# Computed Variants of a Minibinder Against a Gp49-like Protein

## Target, site and starting design

The target was a phage derived protein Gp49-like from Bacteroidota; the sequence used may be one domain of it.

Target sequence: MSKFALKDIESINGKQTFNQLEVNGQKQLDNFEADLSDTTYISEFKTLLTYMEYIANNKTLPQTKFKDITPKKQKVKEYEFKSKHLRVYAIQQINGKIIILGGFKNNQKEDIKRFRSLKKQYLDSLIPKKK

The binder was a 65-residue minibinder with an acidic N-terminal loop and two helices facing the target.

Starting binder sequence: NDDDDDGGYSKEEVLRQNIEFAVFMFELFVKRVRAIIAAGEGDVRAQIREALQDFLNLVPNVFSQ

Computed backbone of the complex, before any changes:
């Protein structure tokens, strides 16, 4: 059974709160950054952090950079932050967003499935169980 | 290409959004430079050069999408 927590994203300062999901002690955005740290993609990752901070300050970006990907009839909004090779997926929270995971564009279909599975598991974990 | 394929915003609005974001990036760079000068620690010129290089490395990512 997965344990979930919300953790700060230290580099994002704004009017909206950005958190990252922690799954069984694993901080999803920090771990993605660590995977990229020795690669040429770290520059794109830092650009994505800047997009998140810009959005956290109630600004708008073109859909090539920031897109609402929420399916019909879903109550909790879903978003993607986009660079040439990278995708970071988030859900809406009260006055902010929660980063769920990041990955490469070329694995997008599988990553969206993982993202939506984690979204469901996290949201279900917030519901008190009946006796 | 990217503007028309993604939909949602006109080409003029996309340009405005990108310019406004570029200004935001520049403001972050200026803020970093001011902090380096205020701290006055170590090789200030090298730190400013690094900040500029970091900023210039990020700019192409914004316009390559």
């Amino acid at each position: 059974m997965s344990k979930f927590a919300l953790k700060d994203i230290e580099s994002i300062n704004g009017k909206q709160t950005f958190n990252q999901l922690e799954v069984n002690g694993q901080k999803q955005l920090d771990n993605f950054e660590a995977d990229l740290s020795d690669t040429t993609y770290i520059s794109e990752f830092k650009t994505l952090l800047t997009y998140m901070e810009y959005i956290a300050n109630n600004k708008t970006l073109p859909q090539t950079k920031f897109k609402d990907i929420t399916p019909k009839k879903q109550k909790v909004k879903e978003y993607e932050f986009k660079s040439k090779h990278l995708r970071v997926y988030a859900i809406q929270q009260i006055n902010g967003k929660i980063i769920i995971l990041g990955g490469f564009k070329n694995n997008q279909k599988e990553d969206i499935k993982r993202f939506r599975s984690l979204k469901k598991q996290y949201l279900d974990s917030l519901i008190p169980k009946k006796k | 290409n990217d503007d028309d394929d993604d939909g949602g915003y006109s080409k003029e609005e996309v340009l405005r959004q990108n310019i406004e974001f570029a200004v935001f990036m520049f403001e972050l760079f200026v803020k970093r430079v001011r902090a380096i000068i205020a701290a006055g620690e170590g090789d200030v010129r090298a730190q400013i050069r690094e900040a500029l290089q970091d900023f210039l490395n990020l700019v192409p990512n914004v316009f390559s999408q």

Every structure and every verdict on binding below came from computation; nothing was measured in a laboratory.

The target site combined a greasy, partly aromatic patch (T50, Y51, Y54, L61, P62) with polar S43 and T47, acidic E44 and E53, and many basic residues, among them K46, K65, K82, K84, R87 and K105. In the starting model, binder helix 1 covered the patch with F21 and F24, while Q17 and N18 reached target T60 and K65. Helix 2 placed L58 and N61 by target S43 and T47, and V62 against target K65. The C-terminal Q65 hydrogen-bonded with target Y51, T64 and K82.

Each variant was built on the incumbent, the best design so far, and compared with it.

## 1. F21→L

F21, in the middle of binder helix 1, packed on target T50, Y51, Y54 and L61. The mutation replaced its aromatic ring with a smaller, branched side chain. It was predicted to be tolerated, with no clear change, and the starting design remained the incumbent. L21 kept Y51, Y54 and L61, lost T50 and gained K65, while neighboring M25 picked up T50. Leucine was probably still greasy enough for this patch.

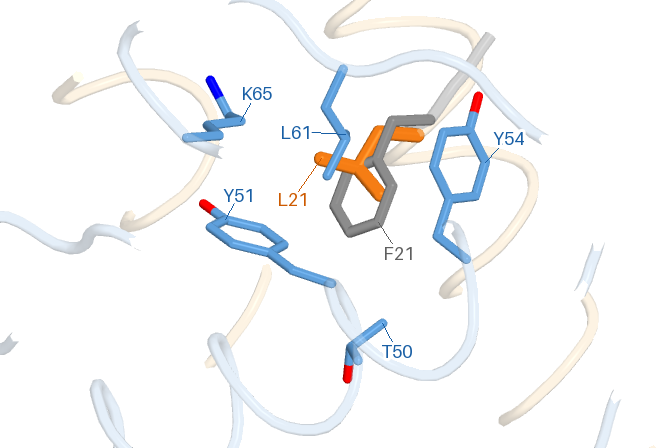
Close-up of F21→L with target T50, Y51, Y54, L61 and K65; the old side chain is gray, the new one orange and the target's residues blue. Dashes in these pictures mark polar contacts in a single prediction; the text counts only contacts that most of the models share.

## 2. F21→M

The same phenylalanine, with the same four target contacts, was replaced by methionine, which is greasy but unbranched and flexible. This variant was predicted to be damaging, so the incumbent stood. M21 touched all four of the residues that F21 had, so its own contacts did not explain the result. Elsewhere, V14 lost target P62 and N61 lost a hydrogen bond to the backbone of target S43, which may have contributed.

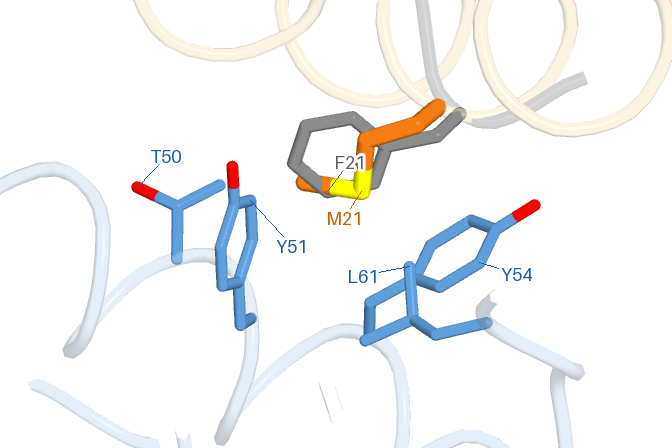
Close-up of F21→M with target T50, Y51, Y54 and L61.

## 3. L58→K

L58, on binder helix 2, packed on target S43. The mutation put a long, positively charged side chain there. The change was predicted to destabilize the complex and was not carried forward. K58 packed on target K46 and T47 and hydrogen-bonded with T50, and D54 formed a salt bridge with K46, but N61 lost its hydrogen bond with the S43 side chain. A likely cost was the placing of one lysine against another, K58 beside target K46.

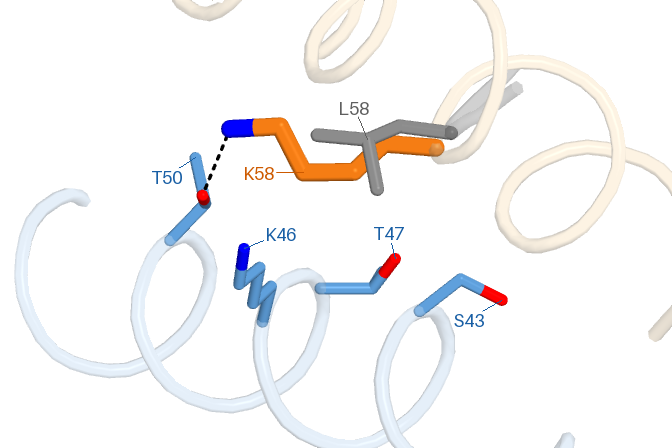
Close-up of L58→K with target S43, K46, T47 and T50.

## 4. S64→T + Q65→V

These mutations sat at the binder's C-terminus. S64 lay only near target K84, whereas Q65 hydrogen-bonded with target Y51 and with the backbone of T64 and K82, and packed on S83. Together they were predicted to be severely damaging, and the incumbent was kept. The model gave no reliable placement on the target, so no new contacts could be read. Valine cannot replace glutamine's side-chain hydrogen bonds, a plausible cause, though the two mutations were not separated.

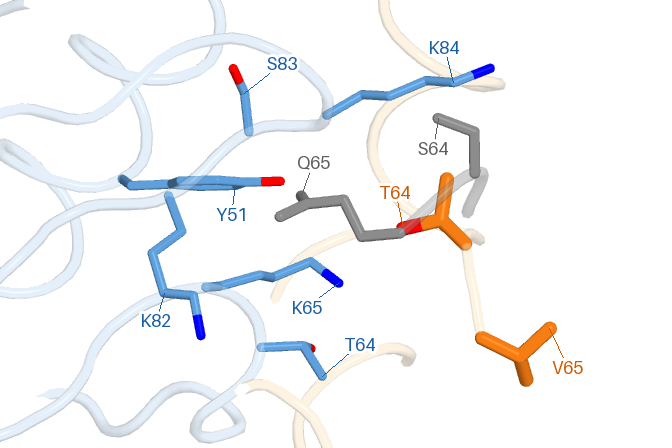
Close-up of S64→T + Q65→V, with the variant laid onto the earlier design's pose, near target Y51, T64, K65, K82, S83 and K84.

## 5. G8→L + Y9→L

Both positions belonged to the loop before helix 1. G8 lay loosely near target Q63, and Y9 loosely near T60, L61, P62 and Q63. Replacing both with leucine was predicted to destabilize the complex strongly, and neither mutation was carried forward. Again the binder had no dependable modelled position, so its contacts could not be compared. Leucine is much bulkier than glycine and may have disturbed the loop, but the pair was tested only together.

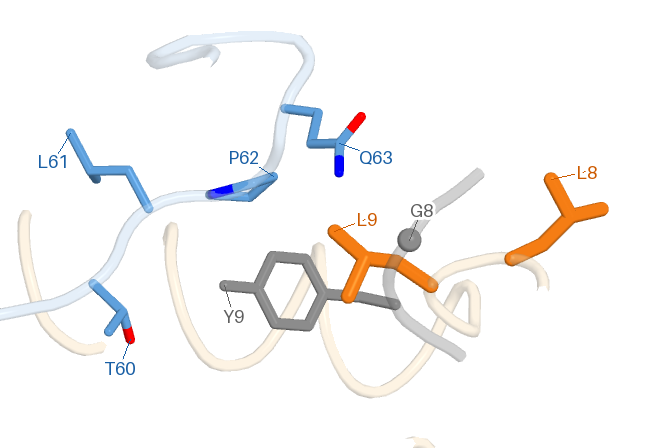
Close-up of G8→L + Y9→L, with the variant laid onto the earlier design's pose, near target T60, L61, P62 and Q63.

## 6. Q17→M

Q17, on helix 1, hydrogen-bonded with target T60 and packed on L61 and P62. The mutation exchanged a polar side chain for a greasy one of similar length. It was predicted to be advantageous, and the variant became the new incumbent. M17 gave up the hydrogen bond but packed on T60, L61 and P62, and L58 gained contact with target K46. Methionine probably suited greasy L61 and P62 better than glutamine did.

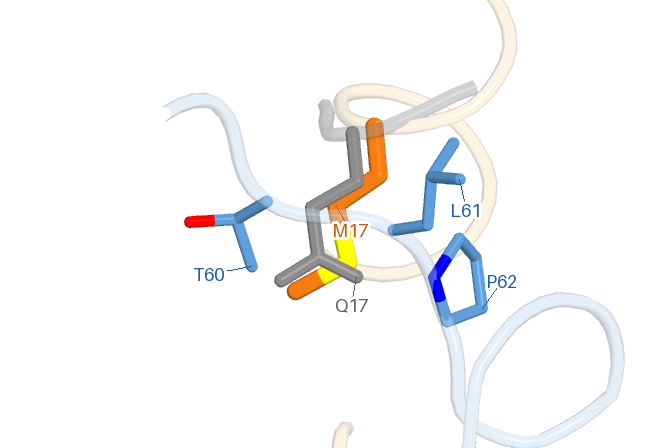
Close-up of Q17→M with target T60, L61 and P62.

## 7. F21→W

With M17 in place, F21 still packed on target T50, Y51, Y54 and L61. Here it was exchanged for tryptophan, the largest aromatic side chain. The variant was predicted to be severely damaging, leaving the incumbent unchanged. No trustworthy placement emerged, so W21 had no contacts to interpret. Its extra bulk may have been too much for the space that phenylalanine had filled.

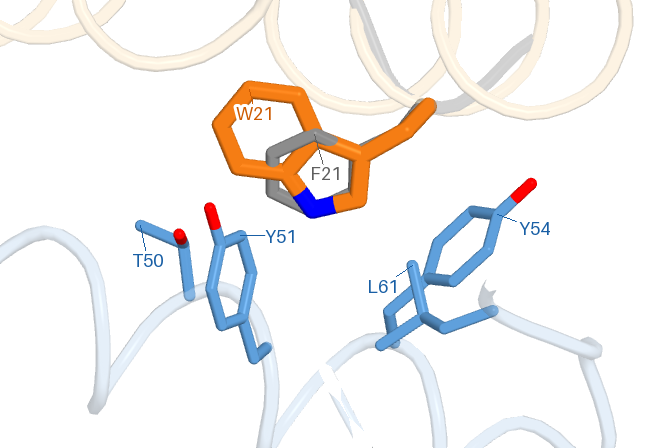
Close-up of F21→W with target T50, Y51, Y54 and L61.

## 8. L58→Q

In the incumbent, L58 packed on target S43 and K46. This mutation introduced a polar but uncharged side chain. It was predicted to stabilize the complex, and Q58 joined M17 in a new incumbent. Q58 packed on target K46 and T47 and hydrogen-bonded with both the side chain and the backbone of T47. D54 also formed a salt bridge with K46. Glutamine could bond with this polar surface without adding positive charge beside K46, which probably favored it over leucine and lysine.

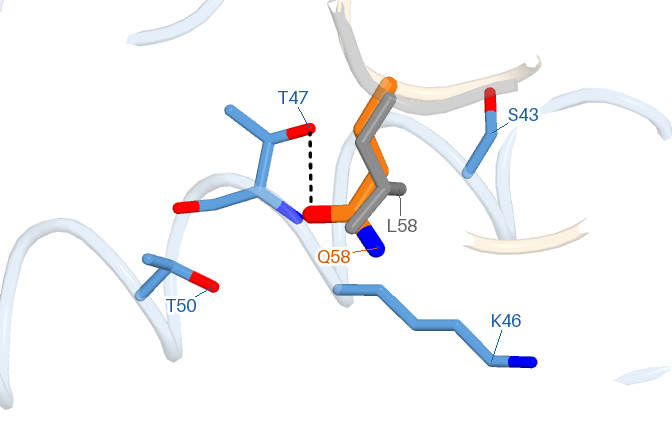
Close-up of L58→Q with target S43, K46, T47 and T50.

## 9. N57→D

N57, next to Q58 on helix 2, came only loosely near target S43. The mutation added a negative charge at nearly the same size. It was predicted to be tolerated, about level with the incumbent, which was retained. D57 stayed just as loosely placed near S43. With so little contact before or after, a small effect was unsurprising.

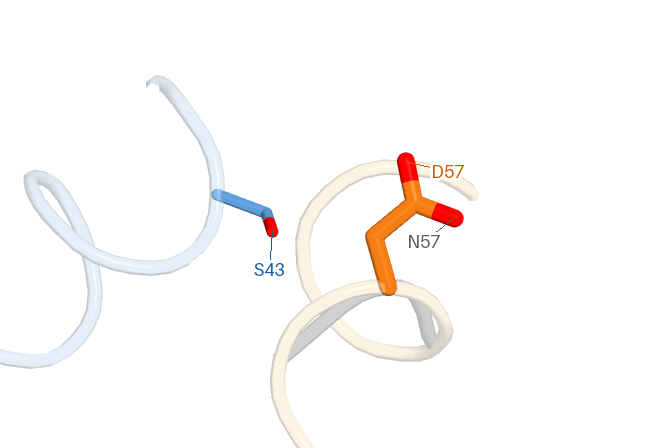
Close-up of N57→D with target S43.

## 10. D6→Q + F21→Y

D6, in the N-terminal loop, packed on target P62 and Q63 and hydrogen-bonded with the Q63 backbone. F21 packed on target T50, Y51, Y54 and L61. The double variant was predicted to be severely damaging and was dropped. Q6 kept only a loose approach to Q63, and N61 lost target E44, yet Y21 touched the same four residues as F21. Tyrosine's added hydroxyl may have been unwelcome in a greasy patch, but neither mutation could be blamed on its own.

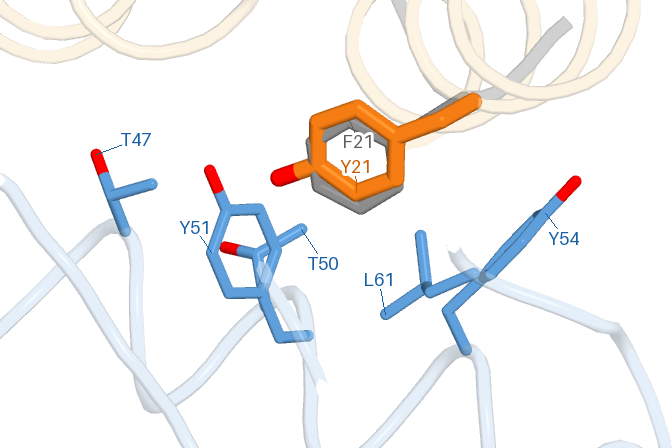
Close-up of F21→Y, from the double variant, with target T47, T50, Y51, Y54 and L61.

## 11. G7→N + L28→Q

G7 lay loosely near target Q63, and L28, further along helix 1, loosely near T50 and E53. Both were given polar side chains. The pair was predicted to be tolerated, with no real gain or loss, so the incumbent remained. Q28 formed a hydrogen bond with target E53, N7 stayed only near Q63, and Q58 lost its side-chain hydrogen bond with T47. The gain and the loss may have offset each other.

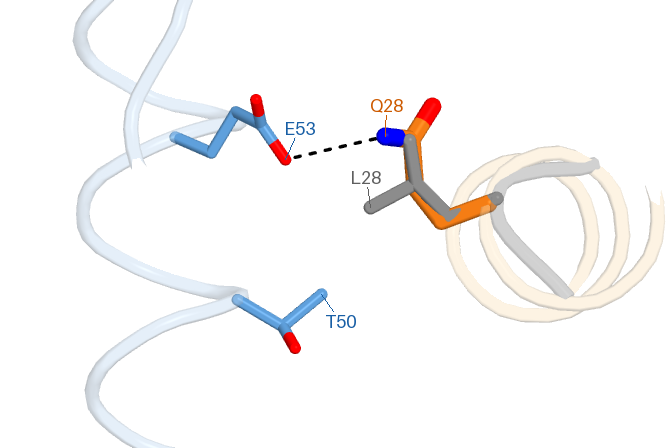
Close-up of L28→Q, from the double variant, with target T50 and E53.

## 12. Q58→T + Q65→D

Q58 packed on target K46 and T47 and hydrogen-bonded with T47, while Q65 packed on S83. The mutations shortened both side chains and made position 65 acidic. Together they were predicted to destabilize the complex, and the incumbent was kept. T58 still packed on K46, but its only hydrogen bond to T47 came from the binder's backbone. D65 merely approached K84, and D6 lost Q63. The shorter side chains probably reached less of the target; their separate effects were unknown.

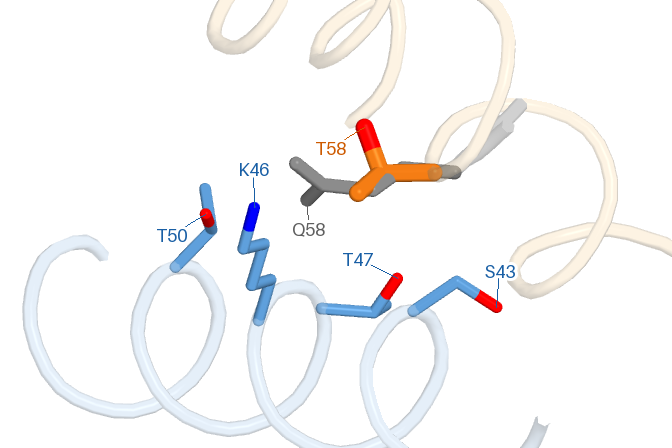
Close-up of Q58→T, from the double variant, with target S43, K46, T47 and T50.

## 13. F21→L + P60→K

F21 held its usual contacts with target T50, Y51, Y54 and L61; P60, on helix 2, had no steady target contact. The pair was predicted to be advantageous, and both mutations entered the new incumbent alongside M17 and Q58. L21 packed on Y51, Y54, L61 and K65, M25 gained Y51, and N61 gained a hydrogen bond with S43. Q58 exchanged its K46 contact and T47 hydrogen bond for a hydrogen bond with T50. K60 still touched nothing, but proline fits poorly within helices, so its removal may have helped indirectly. The pair was not separated.

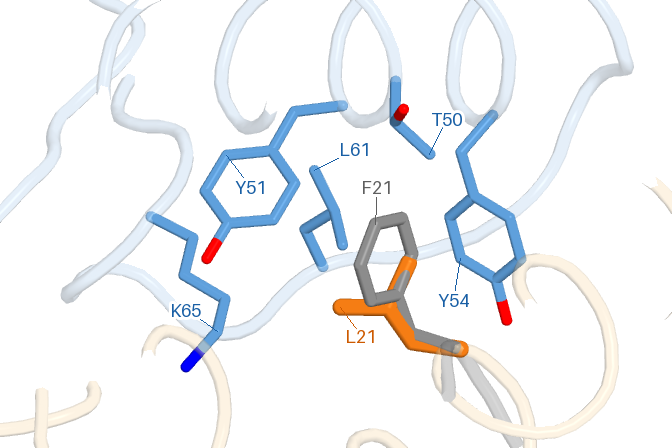
Close-up of F21→L, from the double variant, with target T50, Y51, Y54, L61 and K65.

## 14. D6→G

D6 packed on target P62 and hydrogen-bonded with the backbone of Q63. Glycine removed the whole side chain. The mutation was predicted to be tolerated, roughly matching the incumbent, which stayed in place. G6 came only loosely near target Q63 and T64, while Q65 gained contact with Y51. The contacts of D6 therefore appeared dispensable in this design.

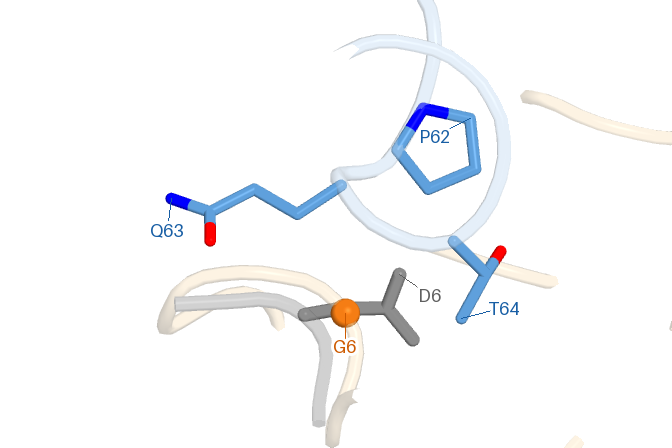
Close-up of D6→G with target P62, Q63 and T64.

## 15. D2→K

D2, near the start of the loop, hydrogen-bonded with target Q108. The mutation reversed its charge. It was predicted to be neutral, and the incumbent was retained. K2 had no steady target contact, and neighboring D3 lost its salt bridge with target K105. These contacts at the chain's end probably contributed little.

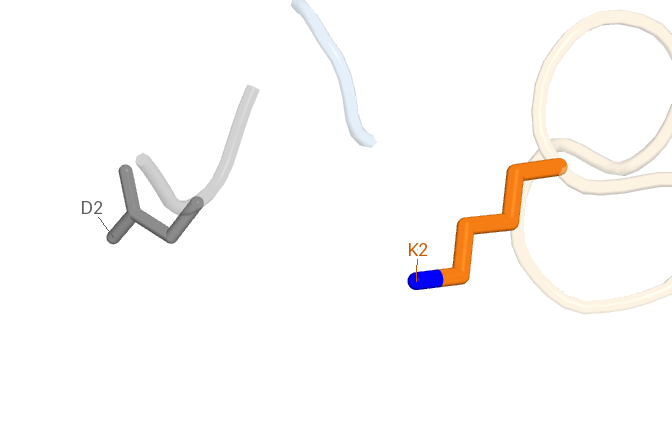
Close-up of D2→K, with the old binder laid onto the new pose; no target residue is close enough to be drawn.

## 16. D5→S

D5 lay loosely near target Q63. Serine removed its negative charge and shortened the side chain. This variant, too, was predicted to be tolerated, without displacing the incumbent. S5 made no steady contact, and D3 again lost its salt bridge with target K105. D5 had little contact to lose, which fitted the small effect.

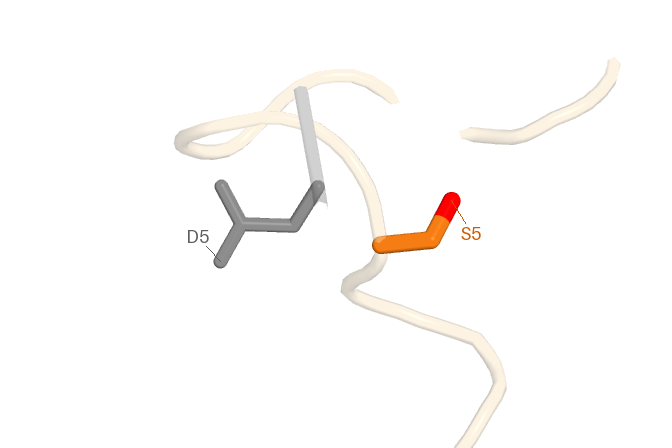
Close-up of D5→S, with the old binder laid onto the new pose; no target residue is close enough to be drawn.

## 17. V62→K

V62, near the end of helix 2, packed on target K65, to which its backbone also hydrogen-bonded. The mutation replaced a compact greasy side chain with a long, positively charged one. It was predicted to be severely damaging and was rejected. K62 kept both contacts, but D6 lost its hydrogen bond to Q63, M25 lost Y51 and Q58 lost T47. Repulsion between K62 and target K65 was the likeliest reason.

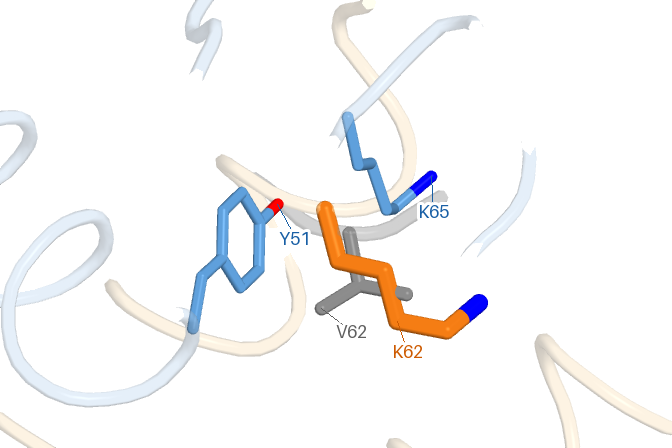
Close-up of V62→K with target Y51 and K65.

## 18. N18→D + Q65→D

N18, on helix 1, hydrogen-bonded with target K65. Q65 hydrogen-bonded with Y51 and the backbone of T64 and K82, and packed on K65 and S83. Both became aspartate. The variant was predicted to destabilize the complex, so the incumbent survived. D18 formed a salt bridge with K65, but D65 only came near T64, K65 and K84. Aspartate's shorter side chain probably could not keep glutamine's contacts, though N18→D was not tested alone.

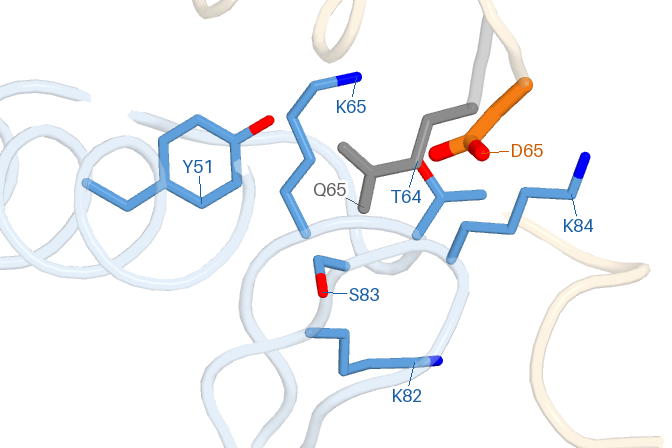
Close-up of Q65→D, from the double variant, with target Y51, T64, K65, K82, S83 and K84.

## 19. Q58→H + V62→F

Q58 packed on target T47 and hydrogen-bonded with T50; V62 packed on K65 and hydrogen-bonded to it through its backbone. Both mutations introduced rings. Together they were predicted to be damaging, and neither was adopted. H58 actually gained contacts, packing on K46 and T47 and hydrogen-bonding with T47 and T50. F62 still packed on K65 but lost the backbone hydrogen bond. The larger phenylalanine may have shifted the helix end, although the pair left this unresolved.

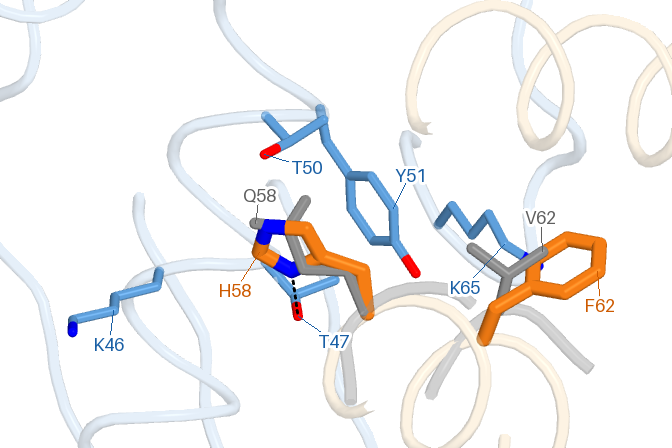
Close-up of Q58→H + V62→F with target K46, T47, T50, Y51 and K65.

## Final design

The last incumbent, and the best design overall, carried Q17→M, F21→L, L58→Q and P60→K. It was predicted to stabilize the complex by a large margin relative to the starting design, with a confidently modelled interface.

Final binder sequence: NDDDDDGGYSKEEVLRMNIELAVFMFELFVKRVRAIIAAGEGDVRAQIREALQDFLNQVKNVFSQ

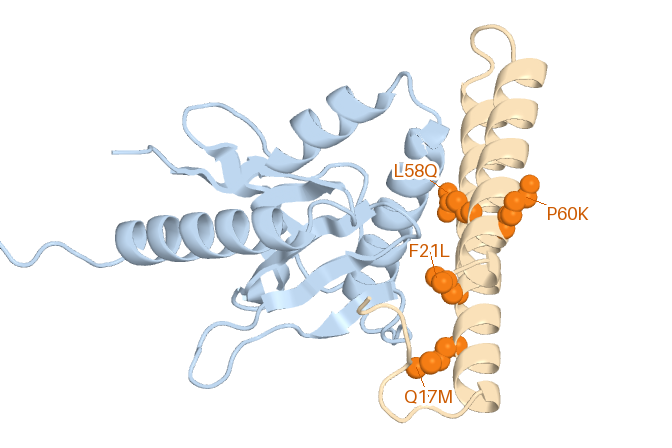
The whole final complex, with the target in pale blue, the binder in pale orange and the side chains that differ from the start as orange spheres.

## What this target wants from a binder

The predictions favored a greasy helix 1 against target T50, Y51, Y54, L61 and P62. Methionine suited position 17. Position 21 was sensitive to shape: phenylalanine and leucine served, methionine was worse and tryptophan far worse. Tyrosine also failed, but only alongside D6→Q. F24 and M25 completed this surface in the final model and were never varied.

On helix 2, position 58 favored glutamine, an uncharged side chain able to hydrogen-bond near target T47 and T50. Lysine was damaging there, while threonine and histidine lost ground only in double variants. Position 62 favored valine against target K65; lysine was strongly damaging, and phenylalanine was tested only with Q58→H. Position 60 accepted lysine without touching the target, but its benefit was never separated from that of F21→L.

At the C-terminus, glutamine 65 looked worth keeping for its hydrogen bonds with target Y51, T64 and K82. Valine and aspartate both accompanied losses, always with a second mutation present. The acidic loop was more forgiving: D2→K, D5→S and D6→G were each tolerated alone. Leucines at 8 and 9 together were best avoided.

Overall, the predictions favored well-fitted greasy side chains on helix 1, uncharged hydrogen-bonding ones at positions 58 and 65, and no added positive charge beside target K46 or K65. A contact gained did not guarantee a better prediction.